The target is a bulb-type lectin domain-containing protein from an unclassified Streptomyces, possibly just one domain of it: MLGVGEYLTSPSGRNTLIMQTDGNLVAYVPGRPVWASGTNIAGTVLWMQNDGNLVLVAPGNRPIWATGTSGSGAYLQMQNDANVVVYRNGVPRWASNTAGR

The starting binder is a nanobody: EVQLVESGGGVVQPGGSLRLSCAASGSVDILLYMAWYRQAPGKQRELVALITSGGRTESADSVKGRFTISRVNAKDTVYLQMNSLRPEDTALYYCYMFGIDYGLAVEYWGQGTLVTVSS

Computed backbone of the complex, before any changes:
Amino acid sequence: MLGVGEYLTSPSGRNTLIMQTDGNLVAYVPGRPVWASGTNIAGTVLWMQNDGNLVLVAPGNRPIWATGTSGSGAYLQMQNDANVVVYRNGVPRWASNTAGR
Amino acid sequence: EVQLVESGGGVVQPGGSLRLSCAASGSVDILLYMAWYRQAPGKQRELVALITSGGRTESADSVKGRFTISRVNAKDTVYLQMNSLRPEDTALYYCYMFGIDYGLAVEYWGQGTLVTVSS
């Protein structure tokens, strides 16, 4: 989904969700970070799994963080309002709760 | 490593215009956007305008219609055209770059250029 150093931008290009090389998944608004997974294992990548779970996987196929969401067809969005959201069928299933930040 | 150098600040009467310039030296692996921020005495630093690497722009409501951010794609230079200046626009104006270098988010700030709007 997101490999090391890869990123998503919000539709406006204002906000960025980045899978950093240090293993931290971080959401930025202009001028500052607003949310982070707090993970720190280099080589960690982000998977939006077919079962609906959003998972950070360290080298050796080791899950180290997850949203715990379920249901096929889930998808991740980095939003213009700075919220990071896992949706299924248009319904939010998990959020970073950073809207308006 | 990137250095940002602002120029174009000065003293101007209300209703006047100024154009700020920001020159970047060095590069990042991926440039995402450049921006102008300002900080007035006693206030928090605020975003004034940004321009993405793809050329999309955004401005704060307080300056919309008066300030325009632009970039020359072949140059590492970003401009802020400031028209219809008001005393409230008095601030230190900072250039800002956001990007990705070696897979890490990086931020660079200029030292700022002072704009004073007074009669």

The site on the target combines strand residues, including Y7, T16, I18, Q20 and Y28, with loops at P11 to R14, T21 to D22 and P30 to G31. The binder meets it with all three complementarity-determining regions (CDRs) and framework residue Y37. Numbering is sequential along each chain, rather than by an antibody scheme.

All structures and binding effects here are computed, not measured. Each candidate makes substitutions in the working design, the best binder so far, and is compared with it.

## Candidate 1

Y96->H/I100->K likely disfavors complex formation strongly. In the working design's CDR3, Y96 rests against target G31, and I100 against target Y7 and I18. The candidate has no reliable pose. A charged lysine plausibly suits that hydrophobic patch poorly, though either substitution could be responsible.

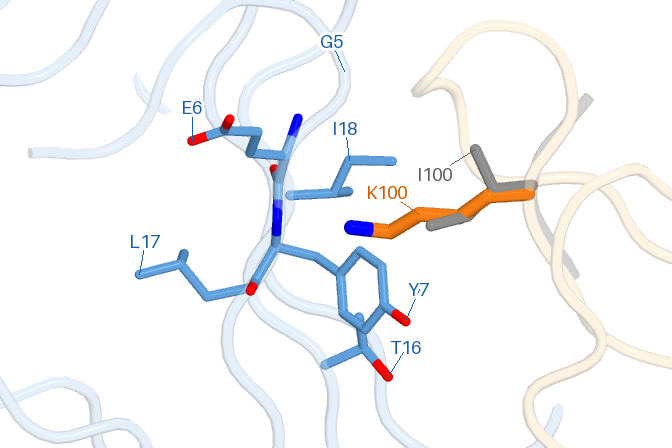
I100->K laid onto the earlier pose near target Y7, T16 and I18, with the old side chain gray, the new one orange and target residues blue. Dashes in these pictures mark polar contacts in a single prediction; only those that persist from model to model count as bonds in the text.

## Candidate 2

The pair modeled here is G103->Y/L104->F, and it appears to impair binding. In CDR3, G103 makes a backbone-to-backbone hydrogen bond with target T21, while L104 lies against target Q20 and D22. Two aromatic rings may crowd this close approach, but no dependable pose emerges to show it.

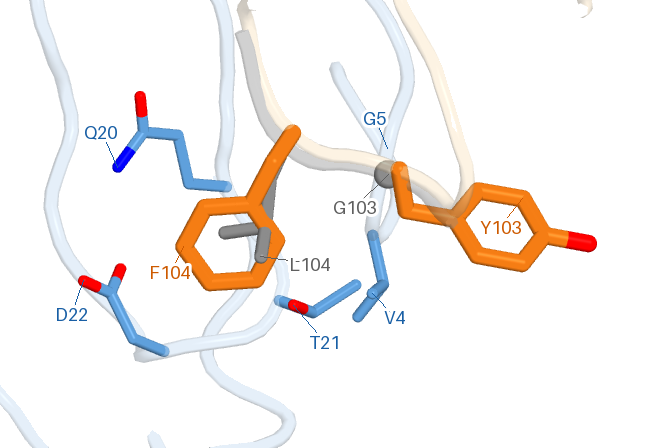
G103->Y/L104->F near target Q20, T21 and D22.

## Candidate 3

If you make G103->L/A105->G, predicted binding goes down. This adds bulk beside target T21 and removes the methyl group touching target Y28. The placement becomes uncertain, and the two effects cannot be separated.

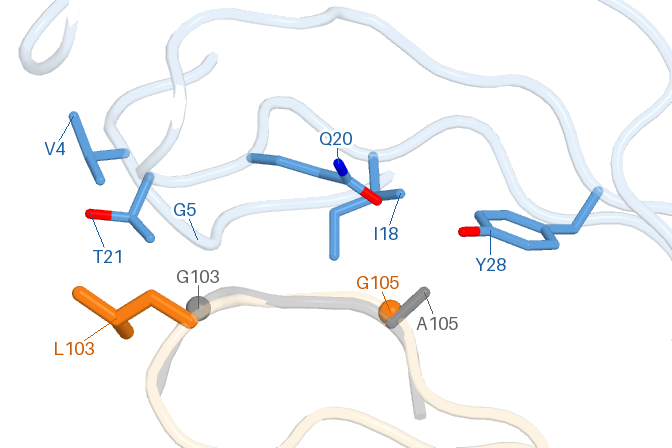
G103->L/A105->G near target Q20, T21 and Y28.

## Candidate 4

R56->K/Y96->Q likely favors complex formation. In CDR2, lysine keeps arginine's positive charge and its hydrogen bond to the backbone of target P11, but stops packing against target S12. Q96 only grazes target G31. These thinner contacts do not explain the gain, and neither substitution can be credited alone. Both enter the working design.

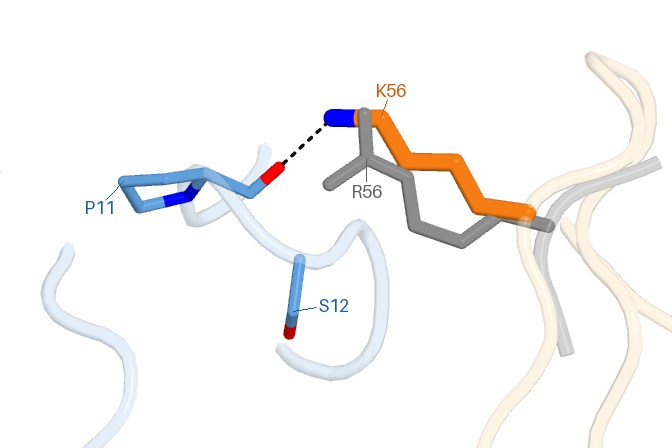
R56->K beside target P11 and S12.

## Candidate 5

Modeling E58->D, in CDR2, suggests impaired binding. Glutamate both packs against target R14 and forms a salt bridge with it. Aspartate, one methylene shorter, keeps only the bridge, and binder L50 also loses touch with target P30. Reach seems to matter as well as charge.

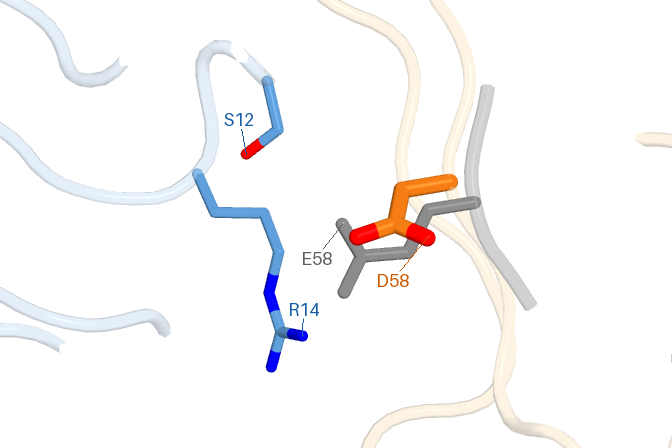
E58->D beside target S12 and R14.

## Candidate 6

Make G103->Q, and predicted binding drops sharply, leaving no credible pose. This time the glycine is changed alone. All three replacements so far add a side chain, suggesting that the backbone bond to target T21 needs glycine's small size or its freedom to bend.

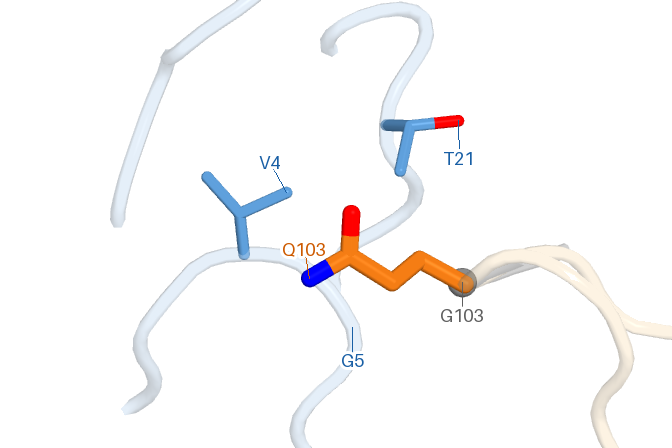
G103->Q near target V4, G5 and T21.

## Candidate 7

L104->E likely weighs heavily against complex formation. Leucine lies against target Q20 and D22, whereas the glutamate candidate cannot be placed reliably. Repulsion from the acidic D22 is a reasonable guess, along with the loss of nonpolar packing.

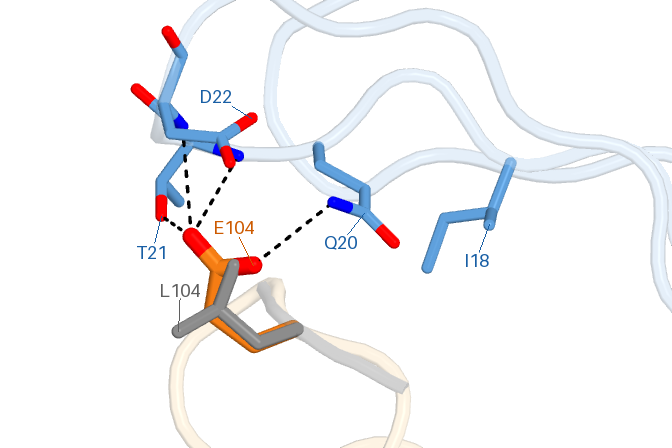
L104->E near target Q20, T21 and D22.

## Candidate 8

What is modeled next is E58->Y, and it appears to impair binding severely. No trustworthy pose remains. Tyrosine is bulky and cannot form a salt bridge with target R14. Together with the aspartate result, this suggests that the position needs both glutamate's charge and its length.

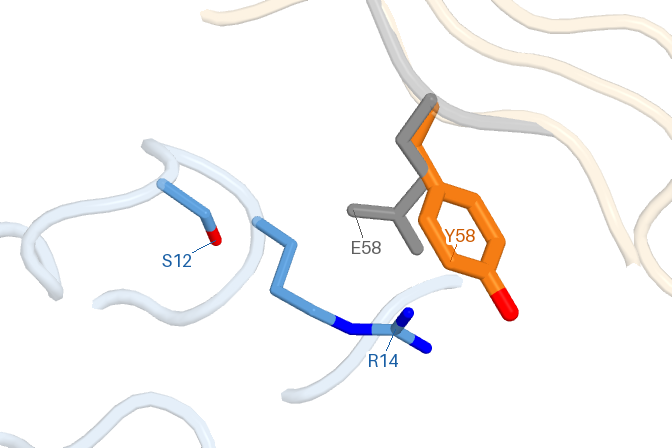
E58->Y laid onto the earlier pose, near target S12 and R14.

## Candidate 9

If you make Y33->I/Y102->L, predicted binding goes up. In CDR1, Y33 lies against target P30, whereas I33 meets target R14. In CDR3, L102 only brushes target T21, where Y102 has a backbone hydrogen bond.

Elsewhere, binder K56 gains packing on target S12, binder F98 reaches target T16, and the backbone of binder A105 bonds to target Q20. Binder Y37 and L47 stop packing on target P30. The gain may come from this broad resettling, and both substitutions are carried forward.

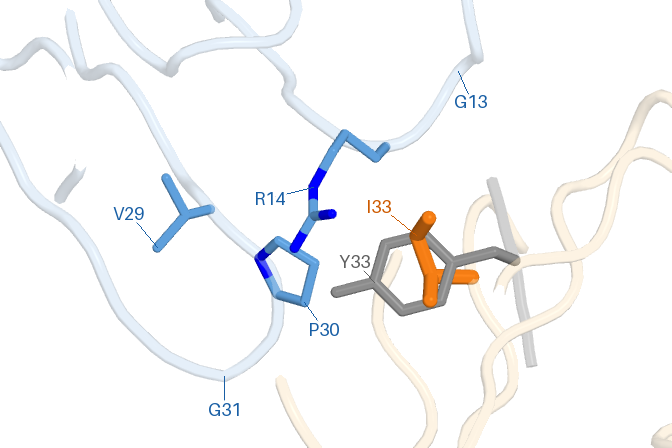
Y33->I near target R14 and P30.

## Candidate 10

L32->T likely disfavors complex formation by a wide margin. Leucine in CDR1 packs against the ring of target Y7, and with threonine the pose becomes uncertain. A shorter, more polar side chain probably covers that ring poorly.

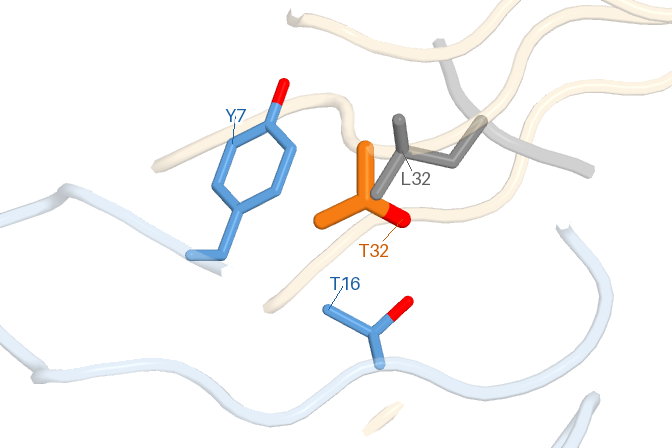
L32->T beside target Y7 and T16.

## Candidate 11

A105->G, modeled alone, appears to enhance binding. Alanine packs against target Y28. Glycine trades that contact for a backbone hydrogen bond to the same residue and keeps the one to target Q20. The backbone of binder L102 also bonds to target T21.

Removing the methyl group may let the loop settle closer, which points to G103->L as the trouble in candidate 3, although the background differs. G105 joins the working design.

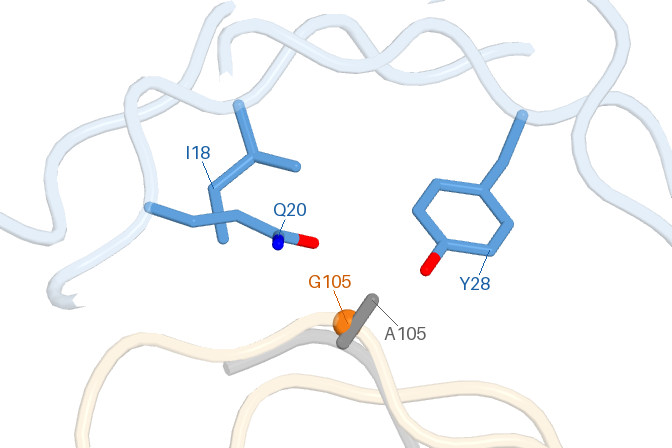
A105->G beside target I18, Q20 and Y28.

## Candidate 12

Make L32->I/L104->R, and predicted binding falls. Isoleucine still meets target Y7 but misses target T16, which leucine touches in the working design. Arginine could in principle pair with target D22, yet it merely skims that residue and target I18, Q20 and T21. Either loss of packing could account for the result.

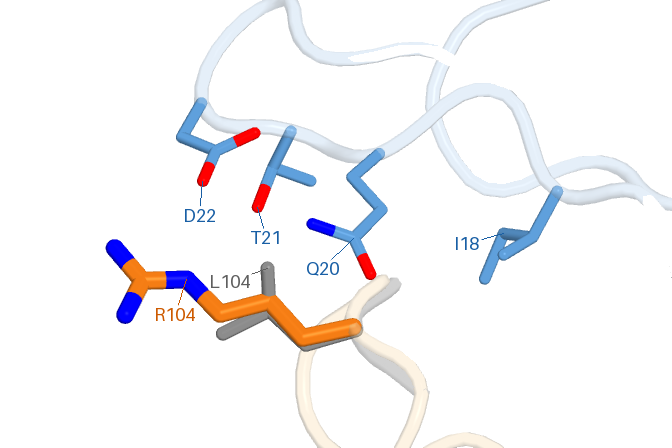
L104->R near target I18, Q20, T21 and D22.

## Candidate 13

Q96->Y likely favors complex formation. Glutamine hardly reaches target G31, while the restored tyrosine packs against target P30 and G31 and hydrogen-bonds to the G31 backbone. Binder E107 shifts its packing from target G31 to Y28.

A ring with a polar tip seems to suit this loop, so Y96 returns to the working design. That hints that R56->K drove the gain in candidate 4, though the surroundings have since changed.

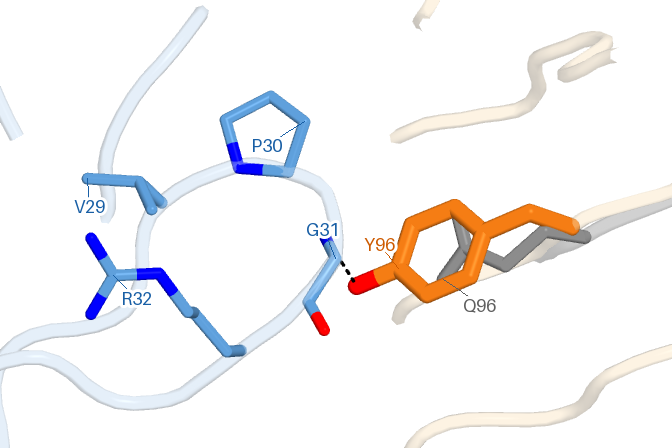
Q96->Y beside target P30 and G31.

## Candidate 14

In this case the model is of L32->I/Y96->F, and it suggests impaired binding. Phenylalanine preserves the packing on target P30 and G31 but has no hydroxyl for the hydrogen bond. I32 again misses target T16. Both losses may contribute.

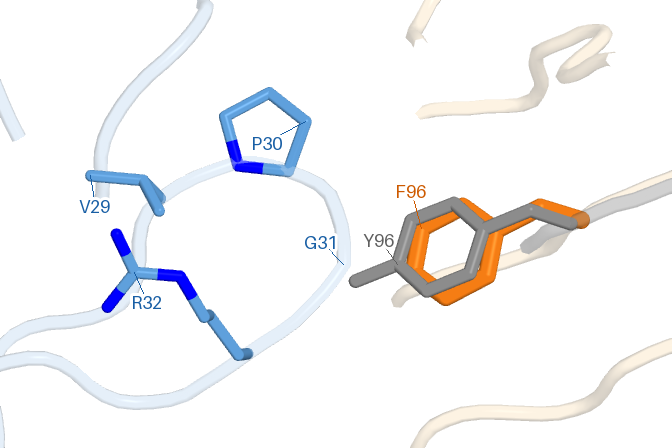
Y96->F beside target P30 and G31.

## Candidate 15

If you make L104->Q/E107->W, predicted binding declines. Glutamine keeps leucine's packing and adds hydrogen bonds to the backbones and side chains of target T21 and D22. Tryptophan still touches target Y28 but loses glutamate's hydrogen bond to the backbone of target R32, and binder G105 loses its bond to target Y28.

New hydrogen bonds replace bonds to water, so they may not repay such losses. Neither substitution is isolated here.

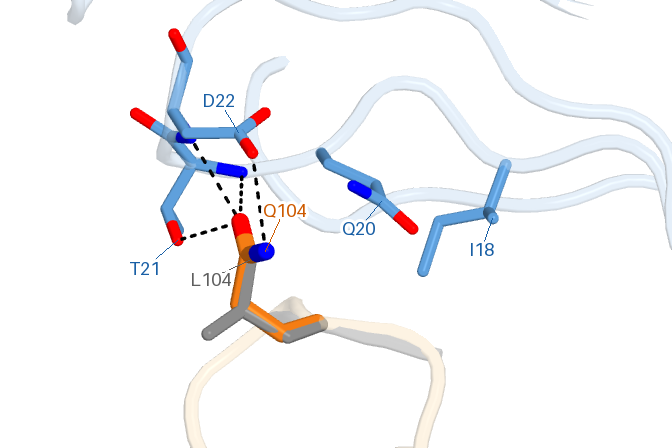
L104->Q beside target Q20, T21 and D22.

## Candidate 16

Y96->W likely disfavors complex formation strongly. Tryptophan packs on target P30 and G31 without tyrosine's hydrogen bond. Binder G105 and E107 both lose contacts with target Y28, and E107 also loses its bond to target R32. The larger ring may push that end of CDR3 out of place.

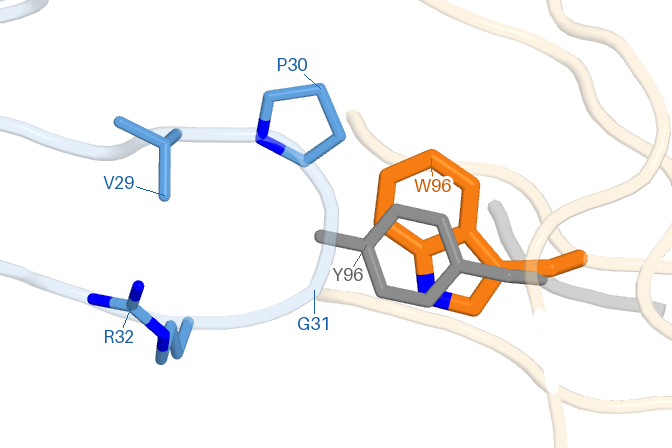
Y96->W near target P30, G31 and R32.

## Candidate 17

Y96->A, as modeled, appears to impair binding greatly, and no convincing pose is found. Alanine removes the ring and hydroxyl that meet target P30 and G31. Glutamine was tolerated earlier with little contact, so lost contacts may not be the whole explanation. The side chain may also support the binder's own loop.

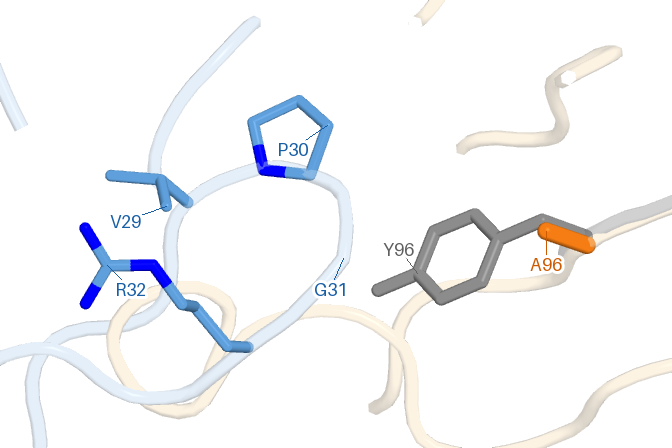
Y96->A laid onto the earlier pose, near target P30 and G31.

## The resulting design

The best design overall is candidate 13: EVQLVESGGGVVQPGGSLRLSCAASGSVDILLIMAWYRQAPGKQRELVALITSGGKTESADSVKGRFTISRVNAKDTVYLQMNSLRPEDTALYYCYMFGIDLGLGVEYWGQGTLVTVSS

It differs from the start by Y33->I/R56->K/Y102->L/A105->G. Its predicted binding is far better, and its interface is modeled with confidence.

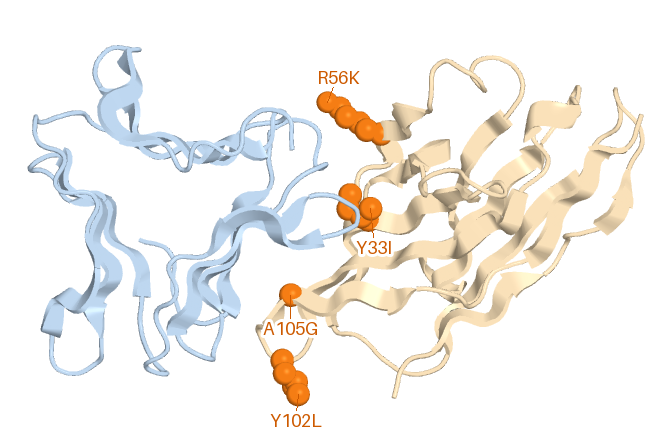
The final complex, with the target pale blue, the binder pale orange and the side chains that differ from the start as orange spheres.

## What this target wants

The predictions favor nonpolar side chains over the target's strands: binder L32 on Y7 and T16, I100 on Y7 and I18, and F98 on T16 and Y28. They also favor a CDR3 whose backbone can approach closely, with glycines at 103 and 105 bonding to target T21, Q20 and Y28. Between them, L104 outperforms every candidate that replaces it.

At the target's P30 to G31 loop, the preferred residue at binder position 96 is tyrosine, offering both a ring and a hydroxyl, while binder Y37 supplies further hydrogen bonds. Target R14 is best met by a full-length glutamate at 58, and binder E107 bonds to the backbone of target R32. I33, K56 and L102 belong to the favored combination, though none is tested alone.

The predictions argue against a side chain at binder position 103, an acid at 104, a short polar residue at 32, a shorter or aromatic residue at 58, and alanine or tryptophan at 96.